Designing a nanobody against an Agathobacter Hpt domain-containing protein

The target is an Hpt domain-containing protein from Agathobacter: MNEIERLREKGCHVDEAIARCGGDDAFYLELVQLALAKERYEGIKLLLETKNYKGAFEAAHALKGVVINLSLTPMEQIAIDMTEKLRPQQPVDLSEDLTALLQWRDSLEACM

The starting nanobody, numbered sequentially along its chain, is: QVQLVESGGGLVQPGGSLRLSCAASGFFFYFLDINWYRQVPGQGLEWVTSIDDFGKTEYADSVKGRFTVSRDNPKSTVSLQMNSLKPEDTGVYYCMAEFKTKSKREHWGQGTQVTVSS

In silico complex, binder last:
């Protein structure tokens, strides 16, 4: 089973995203690797730990765009919910959201 | 399918300011590192500044303290604020977008003219 099939088995709607990449499977997978880079997720965690809620909102908003555009479907609602909880840019507890997000990030990375 | 359009160039006196804009189209904006280059007449392209997909900036020594690059992800734009302009800043300014992928796909705009002259 190749990377694309493994991602599909996890629930990702990869065909839609590959079409947006011009049908280029290899390029799609390169973009998925960028989207799953740990520093993207650790950056959000650090911004929350340092109470930078404006920065955290901006980073969550960018992550939402990334996961939706690549059809990383299991992460989409988590990213949407995090973004909406951060939109007021006020203190909020996202511990459960981050745990779920990181678990899916690790699960999808294992497909690569 | 990345398309880049620069705007905001023009004629300005020494010591003046200009704000350049680079508008990107396509869904890839969130993955792009954006660079500004300038072409000085009779010379090669000179790297001016970059801003990565995380918002980290770098500047050429010749523009540090005078130029500021920023990005607006929801609007898919990158801006270059140029202050304290000098005649040696004259040139055609290009934005260039690239992915941090093994394929290293580069995309260039058509450029906008900046002229700093009395």
């Amino acid at each position: 089973m190749n990377e694309i099939e493994r991602l599909r088995e996890k629930g990702c709607h990869v065909d839609e995203a590959i079409a947006r990449c011009g049908g280029d499977d290899a390029f799609y997978l390169e973009l998925v690797q960028l989207a799953l880079a740990k520093e993207r997720y650790e950056g959000i965690k650090l911004l929350l730990e340092t109470k930078n809620y404006k920065g955290a909102f901006e980073a969550a908003h960018a992550l939402k765009g990334v996961v939706i555009n690549l059809s990383l479907t299991p992460m989409e609602q988590i990213a949407i919910d995090m973004t909406e909880k951060l939109r007021p840019q006020q203190p909020v507890d996202l511990s459960e959201d981050l745990t779920a997000l990181l678990q899916w990030r690790d699960s999808l990375e294992a497909c690569m | 399918q990345v398309q880049l359009v620069e705007s905001g160039g023009g004629l300005v006196q020494p010591g003046g300011s200009l704000r350049l804009s680079c508008a990107a189209s396509g869904f890839f904006f969130y993955f792009l590192d954006i660079n500004w280059y300038r072409q000085v007449p009779g010379q090669g392209l000179e790297w001016v500044t970059s801003i990565d997909d995380f918002g980290k900036t770098e500047y050429a020594d010749s523009v540090k303290g005078r130029f500021t690059v920023s990005r607006d992800n929801p609007k898919s734009t990158v801006s270059l604020q140029m202050n304290s302009l000098k005649p040696e800043d004259t040139g055609v300014y290009y934005c260039m977008a690239e992915f941090k992928t093994k394929s290293k796909r580069e995309h260039w705009g058509q450029g906008t003219q900046v002229t700093v002259s009395s």

All structures and binding effects here are computed predictions, not experimental findings.

Q: In the binder's CDR3, Lys102 makes a backbone hydrogen bond to the target's Glu30. How is predicted binding affected by K102P?

A: It isn't, really. Proline has no backbone NH to donate and simply rests against Glu30, while binder Ser103 also loses its backbone bond to that residue. These bonds seem dispensable, and the starting design remains the current lead.

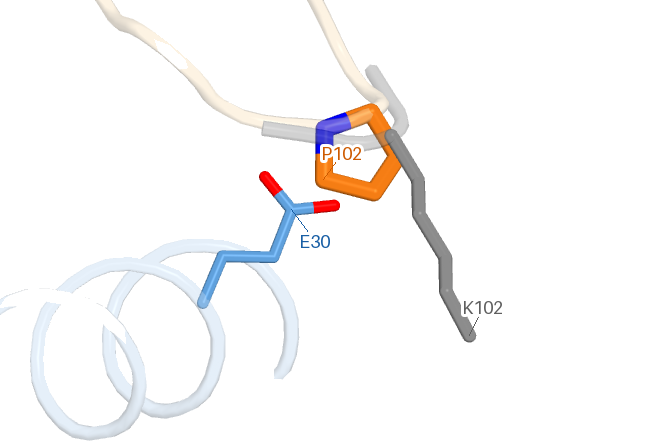
K102P beside target Glu30, with the old side chain gray, the new one orange and the target's residues blue. In every panel, a dashed line is a polar contact in that particular model; only those that persist from model to model count as bonds in the text.

Q: Binder Thr101, also in CDR3, lies against target Glu30 and Leu34. Is T101V expected to increase affinity?

A: No change is expected, so threonine stays. Valine has nearly the same shape and keeps both contacts, suggesting that fit matters more here than the hydroxyl.

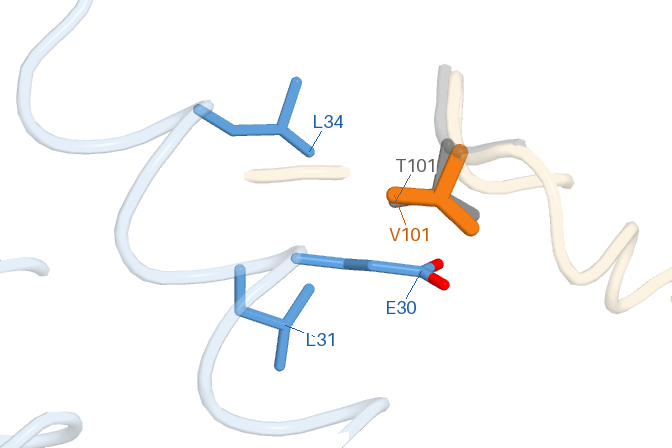
T101V with target Glu30, Leu31 and Leu34.

Q: CDR3's Arg105 forms a salt bridge with target Asp24 and leans on target Phe27. What's the verdict on R105K?

A: Neutral. Predicted binding is about the same, and arginine is retained. Lysine makes no lasting contact with the target, so the salt bridge apparently contributes little.

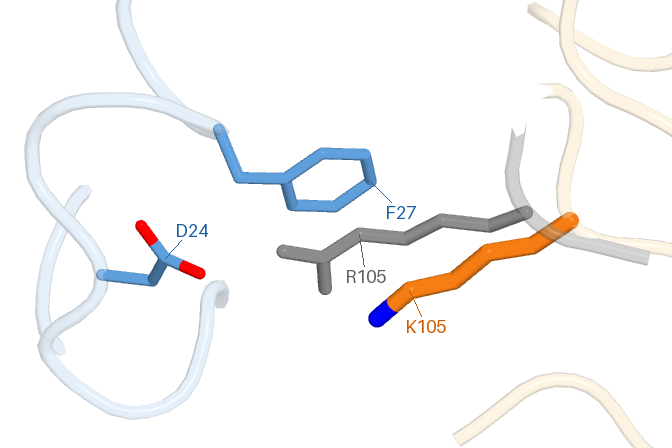
R105K with target Asp24 and Phe27.

Q: The binder's own Phe27, in CDR1, contacts target Arg20 and Asn69. Is F27D a predicted gain, a loss or neutral?

A: Neutral, and it is not adopted. Aspartate only grazes Arg20, but nearby binder residues compensate, perhaps: Phe28 reaches target Asn69, and Tyr30 hydrogen-bonds to target His61.

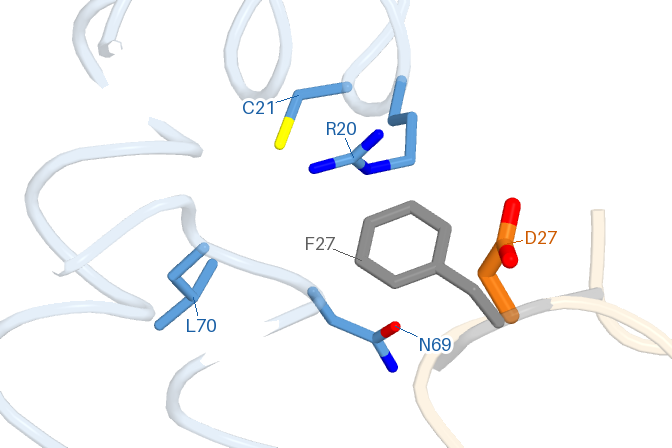
F27D with target Arg20, Cys21, Asn69 and Leu70.

Q: CDR1's Phe31 sits against a hydrophobic patch of target Leu31, Leu34, Val66 and Leu70. Is the F31L variant predicted to bind more strongly?

A: Yes, far more strongly, and it becomes the current lead. Leucine keeps the first three contacts, while binder Phe28 takes over Leu70 and adds target Arg20 and Asn69. The smaller side chain probably suits the patch better and lets its neighbour settle in.

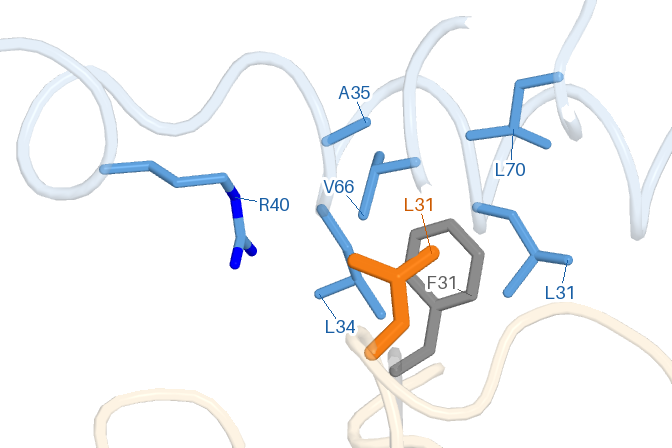
F31L with target Leu31, Leu34, Ala35, Arg40, Val66 and Leu70.

Q: In this lead, binder Thr101 touches target Glu30 and Leu34 and hydrogen-bonds to the glutamate. I'm curious: does T101R leave the target held more firmly in the model?

A: No, much less firmly, so it is dropped. Despite its positive charge, arginine loses Glu30 and touches only Leu34, and binder Phe28 lets go of target Arg20, Asn69 and Leu70. The long side chain may be too bulky, shifting the binder's pose.

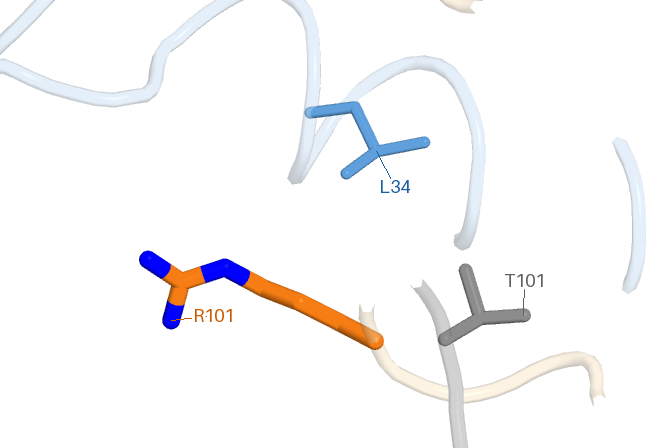
T101R with target Leu34, the old binder overlaid on the new pose.

Q: CDR3's Phe99 rests on target Phe27 and Leu31. How is predicted binding affected by F99V?

A: Very negatively, and the lead stands. Valine still reaches both residues, but binder Phe28 loses target Arg20, Cys21 and Asn69. A broad ring may be needed both to cover this nonpolar surface and to keep CDR1 in position.

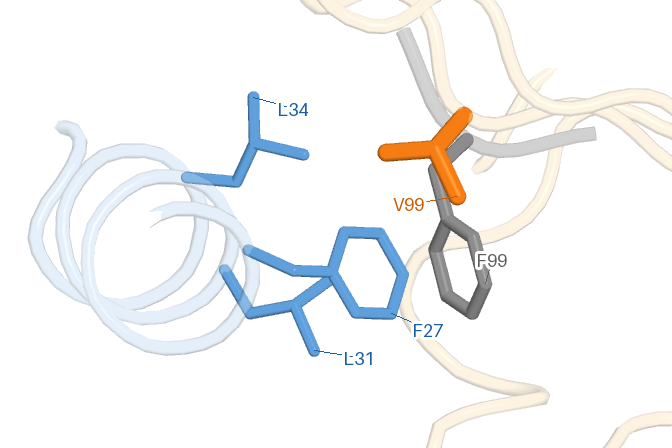
F99V with target Phe27, Leu31 and Leu34.

Q: Binder Tyr30, in CDR1, hydrogen-bonds to target His61 and lies over Ala62, Gly65 and Val66. In CDR3, Phe99 contacts target Phe27 and Leu31, Thr101 contacts Glu30 and Leu34, and Arg105 contacts Asp24 and Phe27. Is Y30F+F99L+T101I+R105M expected to increase affinity?

A: No; a decrease is expected, and none of these mutations is kept. All four new side chains make nonpolar contacts, but the hydrogen bonds to His61 and Glu30 and the salt bridge to Asp24 disappear. Binder Phe28 again loses target Arg20, Cys21 and Asn69. This design alone cannot say which mutation is responsible.

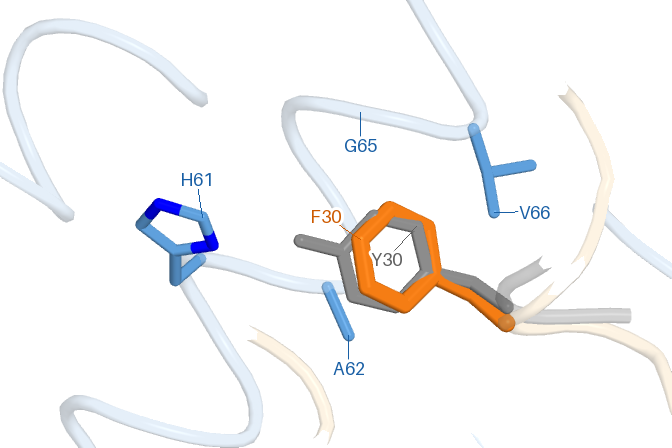
Y30F with target His61, Ala62, Gly65 and Val66.

Q: Binder Lys102 now only brushes target Glu30. What's the verdict on K102R?

A: Neutral, with predicted binding unchanged, so lysine stays. Arginine's hydrogen bond to Glu30 comes from the backbone, which may be why the different side chain makes no difference.

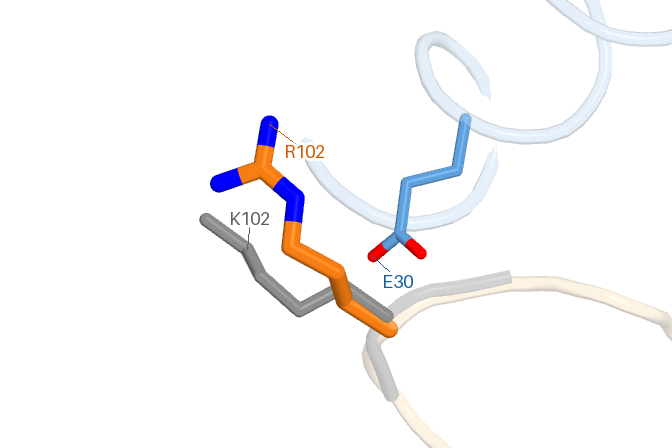
K102R with target Glu30.

Q: Binder Tyr30 still bonds to target His61 and covers Ala62, Gly65 and Val66. Would you label Y30D a predicted gain, a loss or neutral?

A: A gain, and this design becomes the current lead. Aspartate keeps only Ala62 and Val66, so the contacts do not explain the improvement. A shorter, more polar side chain may simply be easier to accommodate against this helix.

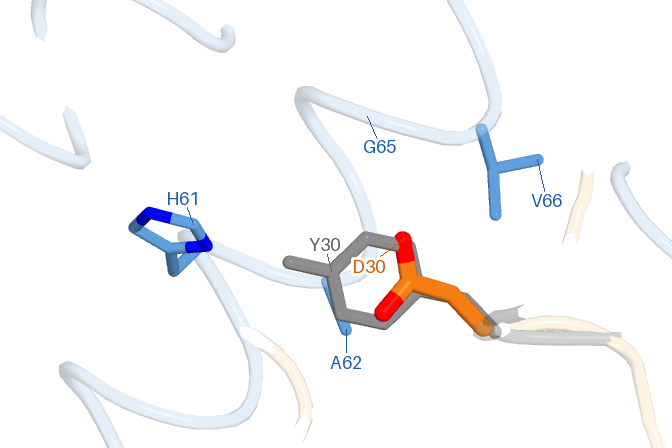
Y30D with target His61, Ala62, Gly65 and Val66.

Q: In the new lead, binder Lys102 remains in only glancing contact with target Glu30. Is K102P predicted to bind more strongly in this setting?

A: No, it appears comparable, and the lead is unchanged. Proline again rests on Glu30. With lysine, arginine and proline all faring alike, the position looks tolerant.

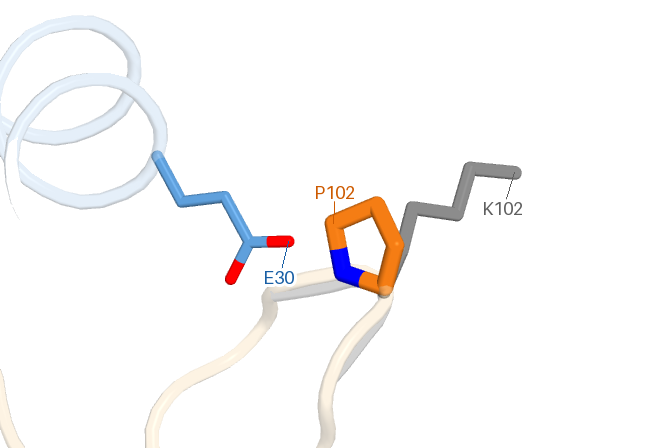
K102P with target Glu30.

Q: In CDR1, Phe27 touches target Arg20, Asp30 touches target Ala62 and Val66, and Leu31 touches target Leu31, Leu34 and Val66. CDR2's Phe54 lies on target Glu39 and Arg40. Does F27Y+D30Y+L31Y+F54W give a firmer modelled hold than the current lead?

A: No, a far weaker one, and the set is discarded. Binder Tyr31 loses target Leu31 and extends to Arg40 and Ala35, hydrogen-bonding to the latter's backbone. Binder Tyr27 moves to Asn69, Tyr30 keeps only Ala62, and Trp54 only Glu39. Putting rings back at positions 30 and 31 undoes both earlier gains, a plausible cause, though no mutation is isolated.

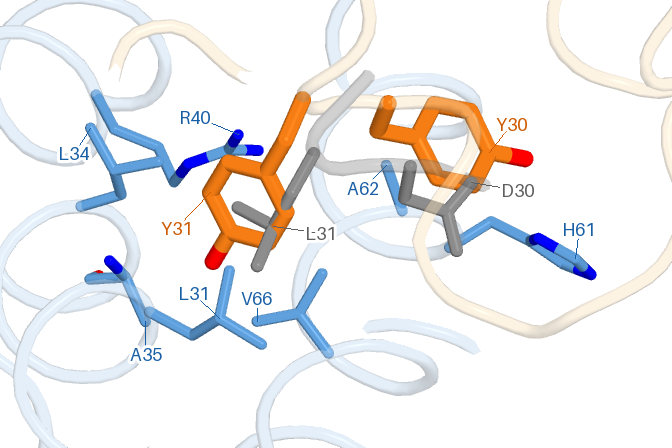
L31Y and D30Y with target Leu31, Leu34, Ala35, Arg40, His61, Ala62 and Val66.

Q: Binder Thr101 sits against target Glu30 and Leu34. How is predicted binding affected by T101D?

A: Negatively, so threonine is kept. Aspartate trades Leu34 for target Phe27 and stays beside Glu30, while binder Ser103 loses both its hydrogen bonds to that glutamate. Like charges probably repel here. Together with the valine and arginine results, this points to a compact, uncharged residue.

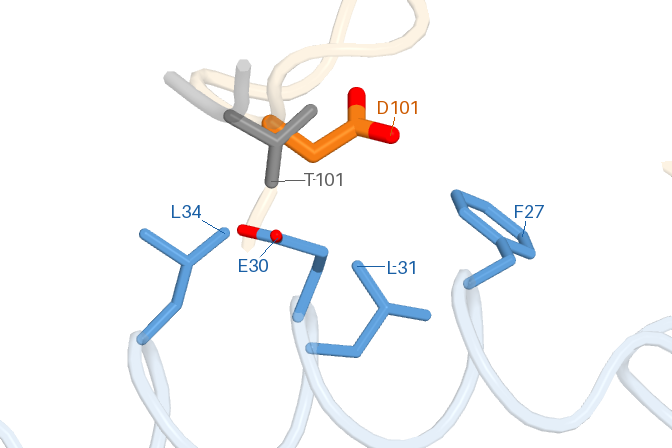
T101D with target Phe27, Glu30, Leu31 and Leu34.

Q: CDR3's Ser103 hydrogen-bonds to target Glu30 through both backbone and side chain. Is S103A expected to increase affinity?

A: No change is expected, and serine stays. Alanine hardly reaches Glu30, but binder Lys102 picks up a backbone bond to it. The loop seems to have interchangeable ways of holding this residue.

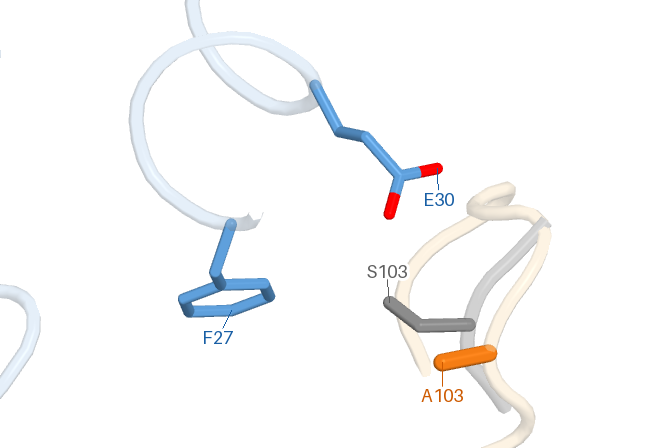
S103A with target Phe27 and Glu30.

Q: In the current lead, binder Phe99 covers target Phe27, Leu31 and Leu34. What's the verdict on F99S?

A: Unfavourable, with much weaker predicted binding, so it is set aside. Serine only skims Phe27 and Leu34. Such a small, polar group likely leaves the hydrophobic surface poorly covered.

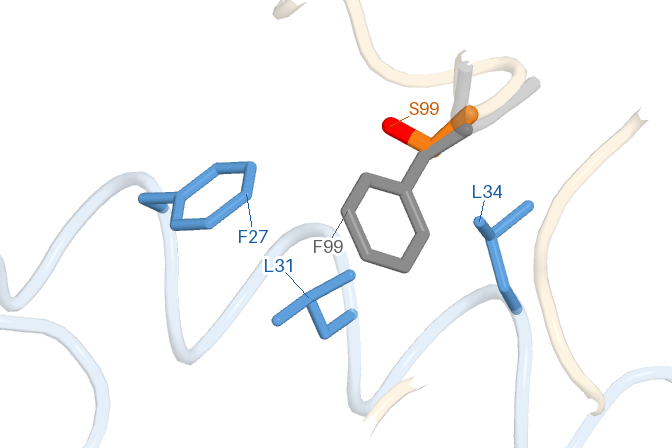
F99S with target Phe27, Leu31 and Leu34.

Q: Binder Phe54 lies against target Glu39 and Arg40. Is F54N a predicted gain, a loss or neutral?

A: A loss, and the lead holds. Asparagine keeps just a faint contact with Arg40. Although both target residues are charged, their long side chains offer surface that a ring can probably use better than a short amide.

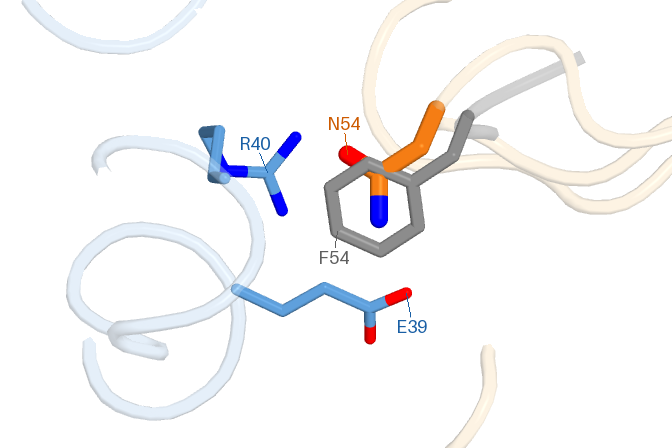
F54N with target Glu39 and Arg40.

Q: Binder Phe99 still spans target Phe27, Leu31 and Leu34. Is the variant carrying F99L alone predicted to bind more strongly?

A: No, it appears to bind far more weakly and is not carried forward. Leucine touches the same three residues, but CDR1 rearranges: binder Phe28 loses target Arg20, Cys21 and Asn69, and binder Phe27 takes up the last two. Valine cost Phe28 the same contacts, suggesting that hydrophobicity cannot substitute for the ring's size and shape.

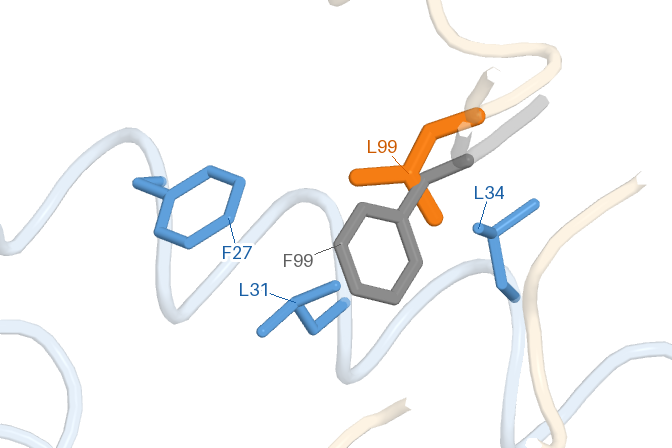
F99L with target Phe27, Leu31 and Leu34.

Q: In CDR2, Asp53 forms a salt bridge with target Arg40, Phe54 lies on Glu39 and Arg40, and Lys56 has no stable contact. CDR3's Lys100 just grazes target Leu34. I'd like to know whether D53L+F54Y+K56R+K100P leaves the target bound more firmly in the model.

A: Yes, more firmly, and it becomes the current lead. Binder Leu53 gives up the salt bridge and joins Pro100 against target Leu34. Tyr54 keeps both of phenylalanine's contacts, and Arg56 forms a salt bridge with Glu39. Better burial of Leu34 and the new charge pair could each help, but their effects cannot be separated.

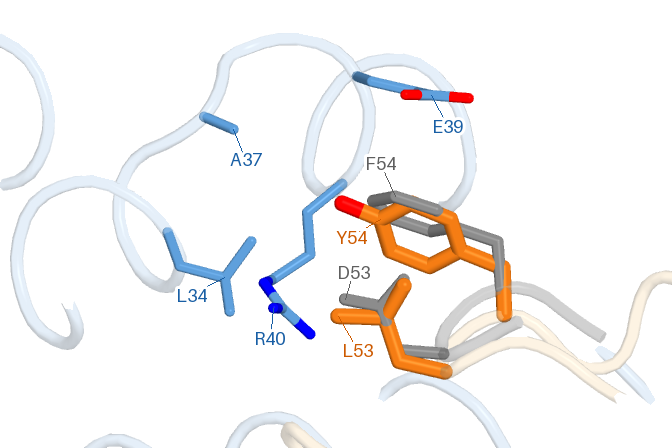
F54Y and D53L with target Leu34, Ala37, Glu39 and Arg40.

That design, Y30D+F31L+D53L+F54Y+K56R+K100P, is the best overall, with a confidently modelled interface and far better predicted binding than the start. Its sequence is: QVQLVESGGGLVQPGGSLRLSCAASGFFFDLLDINWYRQVPGQGLEWVTSIDLYGRTEYADSVKGRFTVSRDNPKSTVSLQMNSLKPEDTGVYYCMAEFPTKSKREHWGQGTQVTVSS

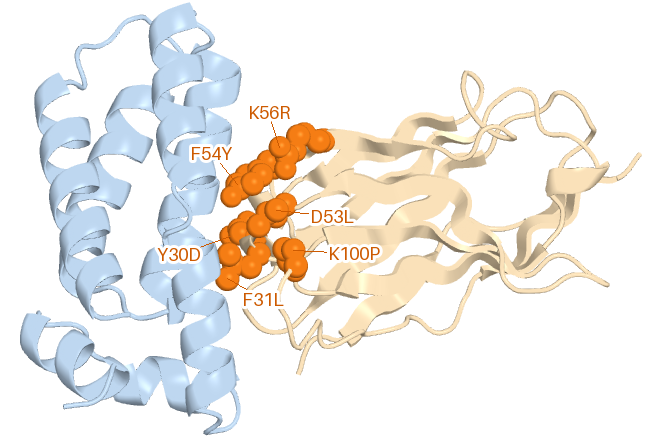
The final complex, with the target pale blue, the binder pale orange and side chains that differ from the start as orange spheres.

Q: What does this target want from a binder?

A: The predictions favour well-fitted nonpolar cover for target Phe27, Leu31, Leu34 and Val66, supplied by leucine at binder position 31 and phenylalanine at 99. Binder Phe28 is never mutated, but its contacts around target Arg20, Cys21 and Asn69 often shrink when predicted binding falls.

Around this core, the predictions favour aspartate over tyrosine at binder position 30, a compact uncharged residue at 101, and phenylalanine or tyrosine at 54, against target Glu39 and Arg40. Binder Leu53, Tyr54, Arg56 and Pro100 are supported only as a group. Binder positions 27, 102, 103 and 105 tolerate the single mutations tried.

The changes to avoid, by these predictions, are shrinking binder Phe99, putting a bulky ring at 31, placing arginine or aspartate at 101, and swapping the ring at 54 for a short polar side chain.